The target is the Transposon Ty3-I Gag-Pol polyprotein of Nephila pilipes, possibly just one of its domains.

Target sequence: MAREQLKDSQLQDILAGSCPTSLVLQPLPVGQPPITLHCDVSMDRIRPFVPKMFRREIFNNLHALSHPGVRASLKMVAERYVWPSVRQDVVLWARTCLQCQRAKVSRHTRSEIGKSNRI

Starting binder sequence: QPFSERRVRRLLRRQFREFAREFKRYVRRRRGGAGAREYSERQLQLLMIWAEAADISEEEVMRYLA

Computed backbone of the complex, before any changes:
């Protein structure tokens, strides 16, 4: 993660001050030999900045733990990680998860008694 | 800096322990059993990304997962 932060253009724009943000990034030396990892410290938790290439994989692996709904998925990701579009990305990816959609379809096949216009 | 580097690292290690505990609970539930667990490469990658942030060695991570 730290090595790929160096290549992430969104992070570099934030560090250069050319992109407005509410994040308070603090550099942290990690590993041997040490490399800088930027973490957000604006909250009561420390959250690593996630380079673009890892974002979908982080979502997939966290969401797969329990396949939570959209709000719960956002909470799981956002309490541990930070990136500029984290809300938009997680909302989109949780809404389009095929395993979650299959669970909805199964519930839709209930009897006509109590049937509604729900998906 | 809002926090000393040592305080940030201590918080990250605590957050890693919380996450690893939750992760183990999930894997145990899926596999339905006691005993040693084999974690997939993808599952390990998720934890190793966080461990790198917390400056936790691979050996220590594997001890947590045992």
């Amino acid at each position: 993660m730290a090595r790929e932060q160096l290549k992430d253009s969104q992070l570099q724009d934030i560090l250069a001050g050319s992109c407005p943000t509410s994040l308070v990034l603090q550099p942290l030396p990690v590993g041997q030999p040490p490399i800088t990892l930027h973490c957000d410290v604006s909250m009561d938790r420390i959250r690593p900045f996630v380079p673009k290439m890892f974002r979908r994989e982080i979502f997939n692996n966290l969401h797969a733990l329990s396949h939570p709904g959209v709000r719960a998925s956002l909470k799981m990701v956002a309490e541990r990680y930070v990136w500029p579009s984290v809300r938009q990305d997680v909302v989109l990816w949780a809404r389009t998860c095929l395993q979650c959609q299959r669970a909805k379809v199964s519930r839709h096949t209930r009897s006509e008694i109590g049937k509604s216009n729900r998906i | 800096q809002p926090f000393s580097e040592r305080r940030v690292r201590r918080l990250l290690r605590r957050q890693f322990r919380e996450f690893a505990r939750e992760f183990k609970r999930y894997v145990r539930r899926r596999r339905g059993g006691a005993g040693a667990r084999e974690y997939s490469e993808r599952q390990l990658q998720l934890l190793m990304i966080w461990a790198e942030a917390a400056d936790i060695s691979e050996e220590e991570v594997m001890r947590y997962l045992a």

All structures and binding effects described here are model predictions, and none is an experimental finding.

What does E22→Q, in the binder's first helix, do to the starting design? Predicted binding is essentially unchanged. E22 forms a salt bridge with target R80, and the neutral glutamine hydrogen-bonds to the same arginine. A polar partner seems to be enough here, with or without a charge. The substitution is not kept.

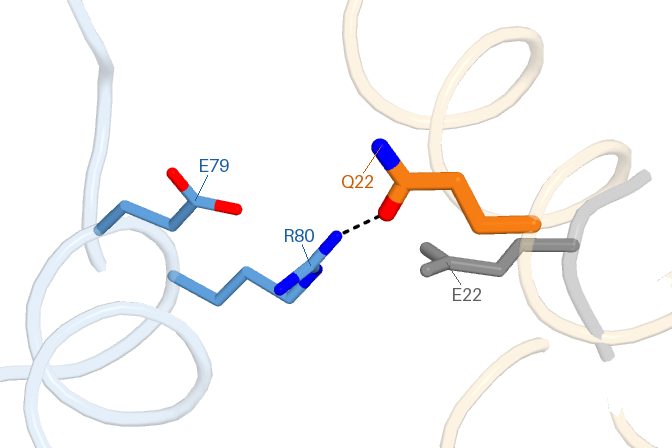
E22→Q beside target E79 and R80, with the old side chain in gray, the new one in orange and target residues in blue. These views use one predicted model apiece and draw its polar contacts as dashes; the description keeps to bonds found in a majority of the models.

How does the binder fare with A53→I in its second helix and D55→Q in a nearby loop? It is about as good a predicted binder as before. Isoleucine rests against target V30 and L37, which alanine only grazed, and glutamine draws closer to target G31. Elsewhere, binder F3 loses its contacts with target Q26 and I46, and binder E22 comes near the like-charged target E79. Gains and losses may cancel, and neither substitution is retained.

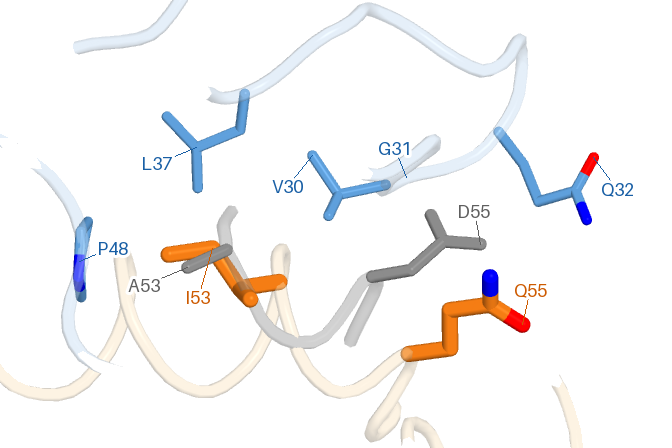
A53→I and D55→Q with target V30, G31, Q32, L37 and P48.

What if each helix gains a phenylalanine, through E18→F and L46→F? The pair is predicted to impair binding severely, and no reliable bound arrangement emerges. Binder E18 ordinarily forms a salt bridge with target R45, while binder L46 nestles against target I58, N61 and L62. Losing the charge or crowding the leucine's site could each be responsible, and this step cannot separate them. Both are discarded.

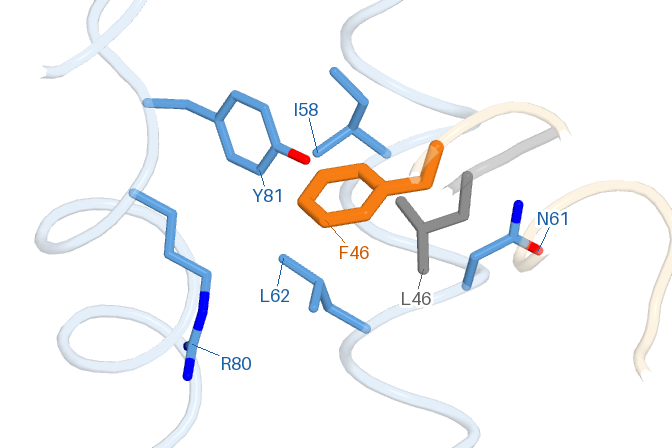
L46→F, with the variant laid onto the earlier design's pose, near target I58, N61, L62, R80 and Y81.

What comes of L12→A in the first helix? The prediction for binding hardly moves. Leucine lies against target I46, which alanine scarcely reaches. Binder F3 also lets go of target Q26 and I46, but binder L11 and R14 pick up contacts with target D44, perhaps compensating. A large side chain appears dispensable at position 12, though the starting design remains the best design so far.

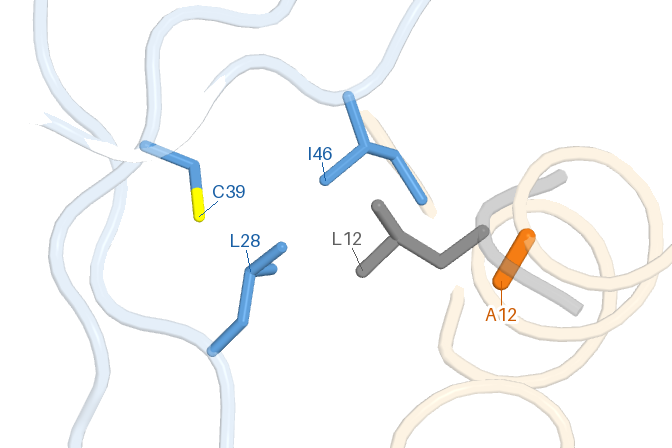
L12→A with target L28, C39 and I46.

How do F19→M in the first helix and L46→V in the second affect the binder? Together they make it a poorer predicted binder. Methionine preserves the phenylalanine's contacts with target L62 and R80 and adds target Y81. Valine still meets target I58 and N61 but falls short of L62. Either the shorter side chain or the loss of a rigid ring could loosen the fit against this largely hydrophobic patch, and both substitutions are dropped.

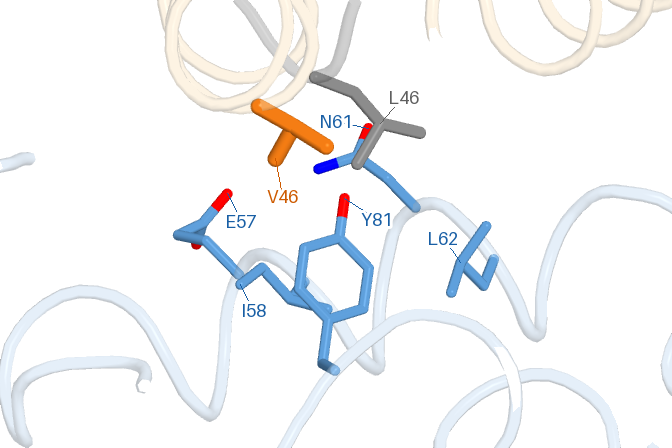
L46→V with target E57, I58, N61, L62 and Y81.

What follows from Q15→Y, midway along the first helix? Predicted binding is greatly impaired, and the binder can no longer be placed on the target with confidence. Binder Q15 lies along target R45 and hydrogen-bonds to the backbone of target I46. A backbone partner offers little room for adjustment, so a bulky tyrosine probably cannot reproduce the fit of glutamine's slender amide. Glutamine stays.

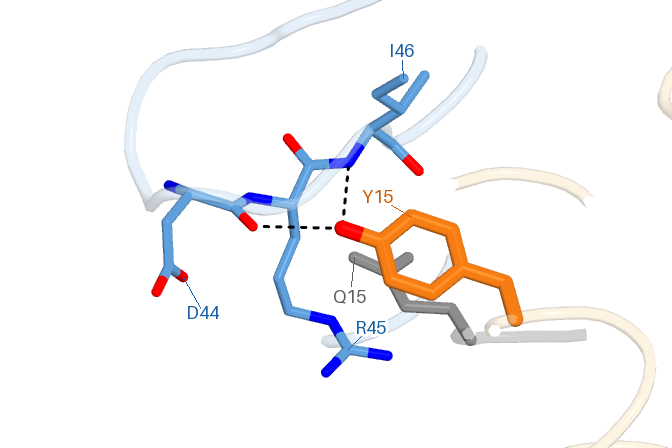
Q15→Y with target D44, R45 and I46.

What is the effect of F3→G in the N-terminal loop together with R42→T in the second helix? Binding is predicted to stay about level. Binder F3 touches target V41 and I46 and makes a backbone hydrogen bond to target Q26, whereas glycine holds no lasting contact. Threonine hydrogen-bonds to target N61, which the arginine only brushed. Either the loop contributes little or the new bond offsets its loss. Neither substitution is carried forward.

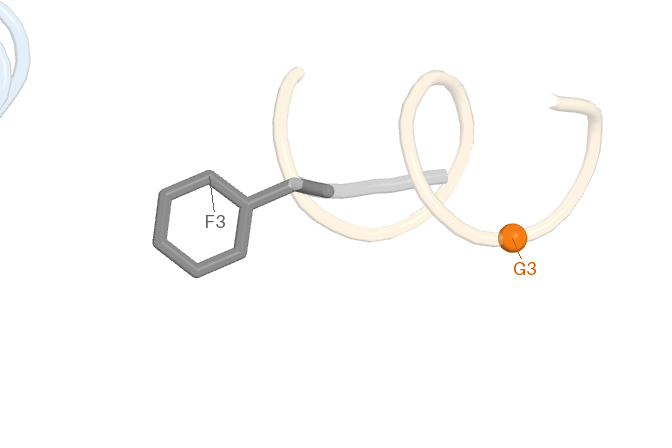
F3→G, with the old binder laid onto the new pose and no target residue close enough to be drawn.

Where does L12→Y, in the first helix, leave the design? It becomes a poorer predicted binder. Tyrosine keeps the contact with target I46 and extends to target V30. Binder R14 gains bonds to target D44 and binder A53 meets target V30, while binder F3 loses target Q26 and I46. These contacts do not readily explain the decline. Since alanine is tolerated, the large polar ring may simply fit this hydrophobic spot badly, and leucine is retained.

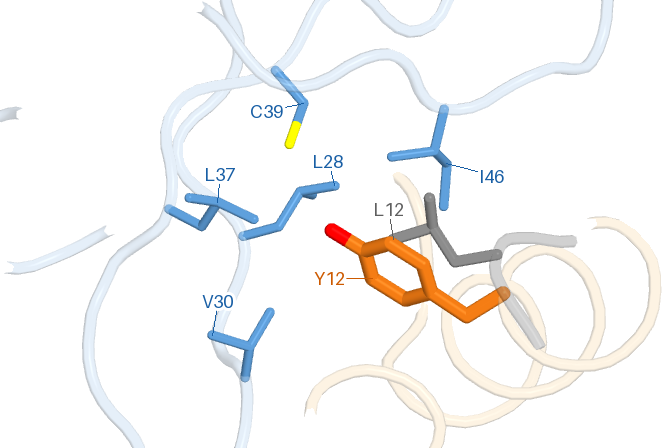
L12→Y with target L28, V30, L37, C39 and I46.

How does the binder respond to F23→S, farther along the first helix? The substitution is predicted to impair binding. Phenylalanine covers target L65, while the small, polar serine makes no stable contact with the target. Binder W50 also loses its packing against target Y81, and binder E22 approaches target E79, although binder R42 settles against target N61. Lost hydrophobic cover is the likely cost, and F23 stays.

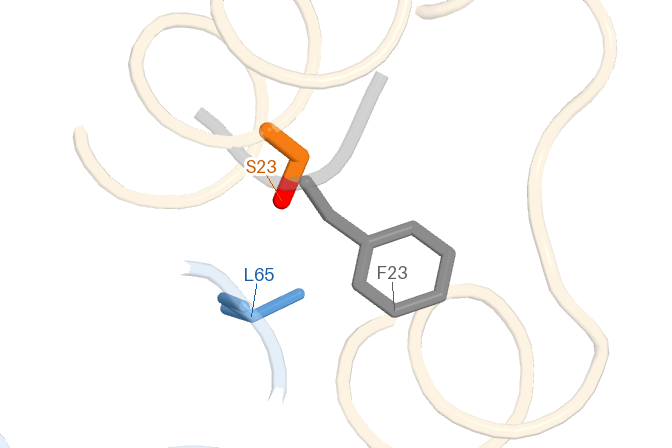
F23→S with target L65.

What happens with Q15→D in the first helix? The result is a far poorer predicted binder, with no dependable bound structure. An acid might seem well matched to the neighboring target R45. However, aspartate is shorter than glutamine and its charged side chain cannot donate a hydrogen bond, so it probably cannot maintain the link to the target I46 backbone. Taken with tyrosine, this suggests that reach and bonding geometry both matter. The substitution is rejected.

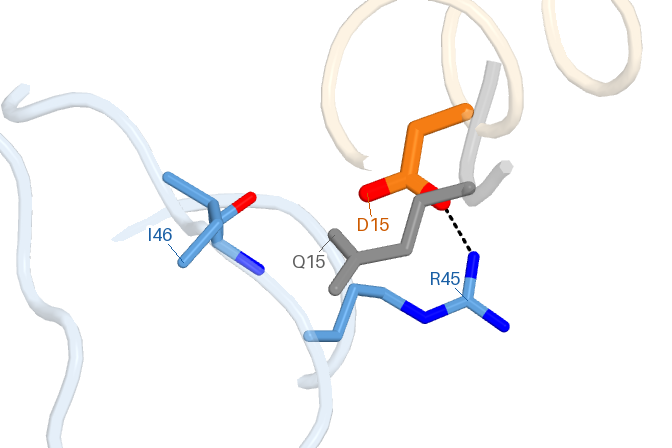
Q15→D with target R45 and I46.

What does Q15→W in the first helix do when paired with the loop substitution D55→N? The combination is predicted to impair binding heavily, leaving the binder's position uncertain. Binder D55 only skims target G31, whereas tryptophan replaces the amide that bonds to the target I46 backbone. The earlier results at position 15 make tryptophan the likelier cause, though it is not tested alone. Neither substitution is kept.

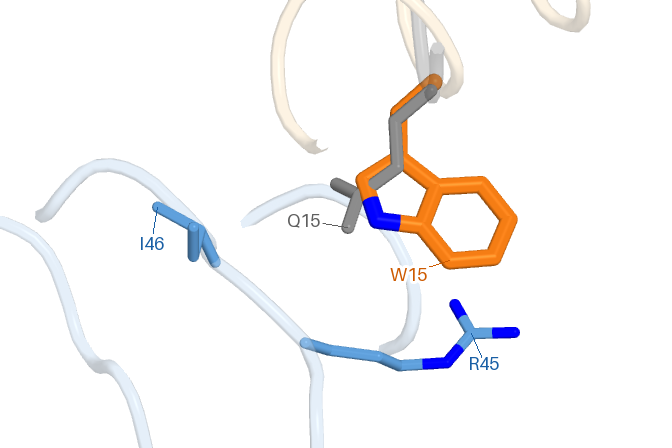
Q15→W with target R45 and I46.

How do Q15→F and Y26→V, both in the first helix, turn out? They give a much poorer predicted binder, again without a trustworthy placement. Phenylalanine has no side-chain group to bond to the target I46 backbone. Valine lacks the hydroxyl and ring with which binder Y26 bonds to the target A64 backbone and leans on target L65. Losing Q15 could account for the result by itself, so the importance of Y26 remains open. The starting design is still the best design so far.

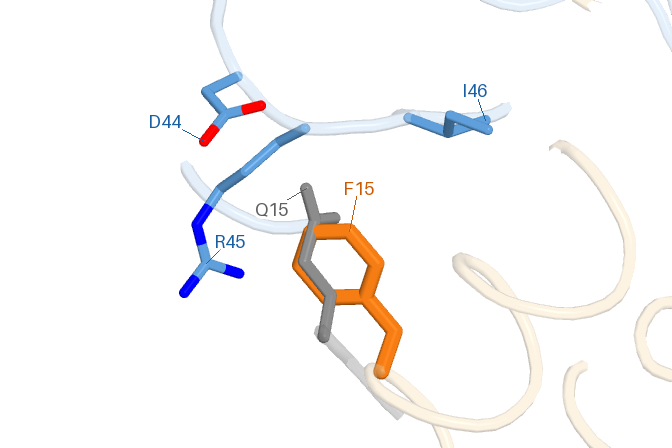
Q15→F with target D44, R45 and I46.

What results from R42→M and E52→P, both in the second helix? Binding is predicted to be impaired. Methionine lies against target E57, I58 and N61, a broader contact than arginine made. Proline exchanges the glutamate's faint contacts with target M1, A2 and V30 for a faint one with G31, and binder F3 loses target I46. Proline lacks the backbone NH that a helix relies on and may distort this one, but its effect is not isolated. Both are set aside.

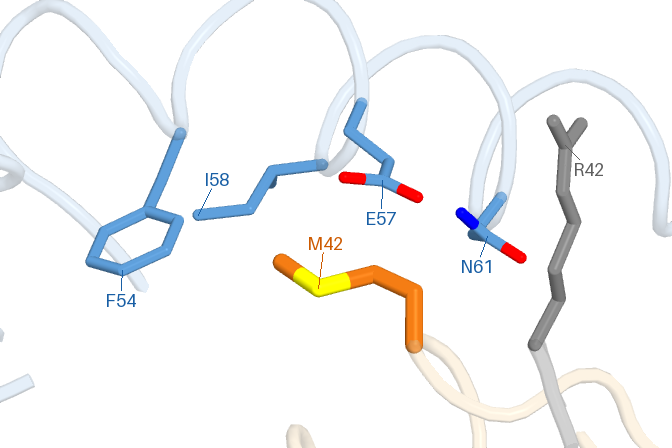
R42→M with target F54, E57, I58 and N61.

What about P2→L in the N-terminal loop with R42→A in the second helix? This step is predicted to improve binding. Leucine rests against target Q26, where proline only grazed target V24, Q26 and V41. Alanine, like the arginine before it, has just a glancing contact with target N61. Closer loop packing may help, as may removing a long, charged side chain, but neither can be credited alone. Both substitutions are carried forward into the best design so far.

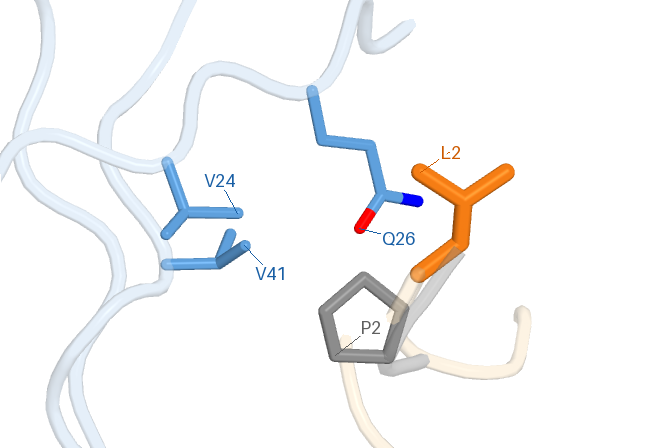
P2→L with target V24, Q26 and V41.

How does this design take Q43→E in the second helix? A large impairment of binding is predicted. Binder Q43 sits against target N61 and hydrogen-bonds to its backbone, while glutamate hardly reaches that residue. The two are nearly the same size, so the likely problem is replacing a hydrogen-bond donor with a negative charge near a backbone carbonyl. The binder also shifts, losing a salt bridge between its R7 and target D44 while gaining contacts with target P29 and M1. Q43 is retained.

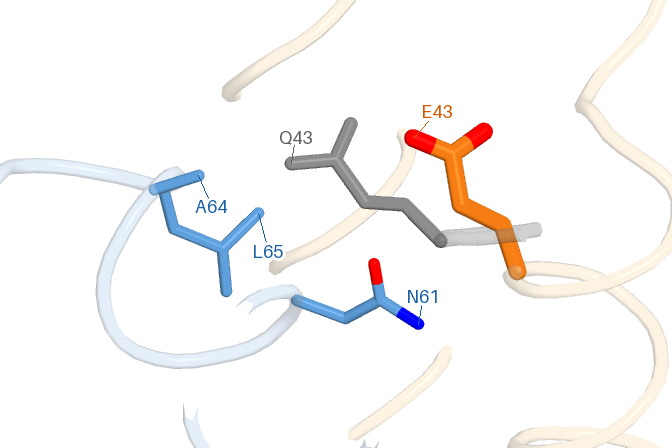
Q43→E with target N61, A64 and L65.

What does A53→N, in the second helix, do to the best design so far? It yields a better predicted binder. Alanine only brushes target V30, but asparagine fits against it, and the backbone at position 53 now hydrogen-bonds to that of target G31. Binder F3 gains target L28, and binder E5 and V8 gain target P29, while the N-terminal loop releases target Q26 and I46.

Isoleucine, tried with D55→Q, also reached V30 without a predicted gain, so packing alone may not be the explanation. Asparagine perhaps favors a local shape that lets the backbones meet. It joins P2→L and R42→A in the best design so far.

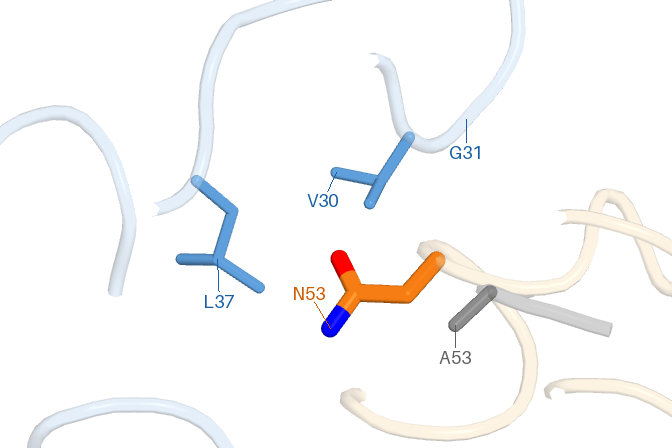
A53→N with target V30, G31 and L37.

What do I49→M and W50→F, neighbors in the second helix, bring? The pair is predicted to impair binding. Methionine reaches target M1 and F54, where isoleucine has no persistent contact in this design. Tryptophan spans target P48, R80 and Y81 and hydrogen-bonds to Y81, but the smaller phenylalanine, with no ring NH, retains only a slight touch on Y81. Binder Q43 also loses target N61, and binder L46 loses target I58. The missing tryptophan is the more plausible cause, though the substitutions are not separated, and neither is kept.

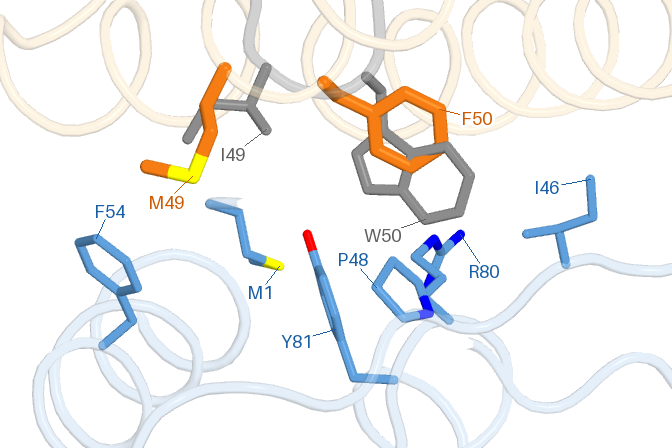
W50→F and I49→M with target M1, I46, P48, F54, R80 and Y81.

The best design overall carries P2→L, R42→A and A53→N. It is a far better predicted binder than the starting design, and its interface is modelled with confidence.

Final binder sequence: QLFSERRVRRLLRRQFREFAREFKRYVRRRRGGAGAREYSEAQLQLLMIWAENADISEEEVMRYLA

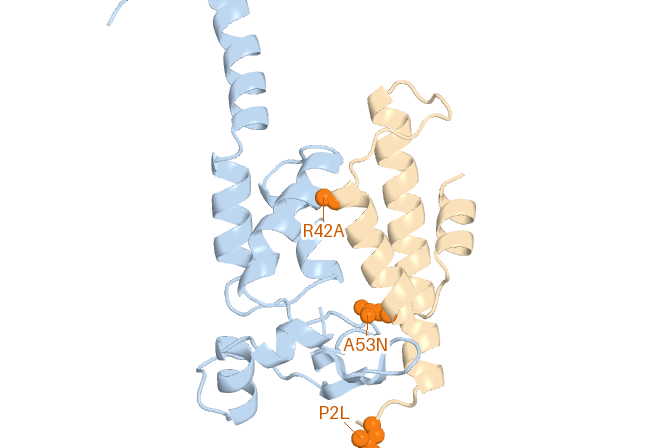
The whole final complex, with the target in pale blue, the binder in pale orange and the side chains that differ from the start as orange spheres.

Against this target, the predictions favor amides that meet the target's backbone: binder Q15 at target I46 and binder Q43 at target N61. They also favor binder N53 beside target V30, where its own backbone bonds to target G31.

Hydrophobic side chains carry much of the remaining interface. The predictions support an aromatic F23 over target L65 and, from paired substitutions only, keeping F19 against target L62 and R80, L46 against target I58 and L62, and W50 against target P48, R80 and Y81. Binder R14, E18 and E22 form modelled salt bridges with target D44, R45 and R80, respectively, although glutamine serves about as well at 22. Position 12 accepts leucine or alanine, and L2 and A42 are favored as a pair.

The predictions argue against aromatic rings or aspartate at binder position 15, glutamate at 43, serine at 23 and tyrosine at 12, and less certainly against proline at 52. Added contacts alone do not reliably improve predicted binding, so the safest course is to preserve the backbone hydrogen bonds from Q15 and Q43 and the hydrophobic packing around them.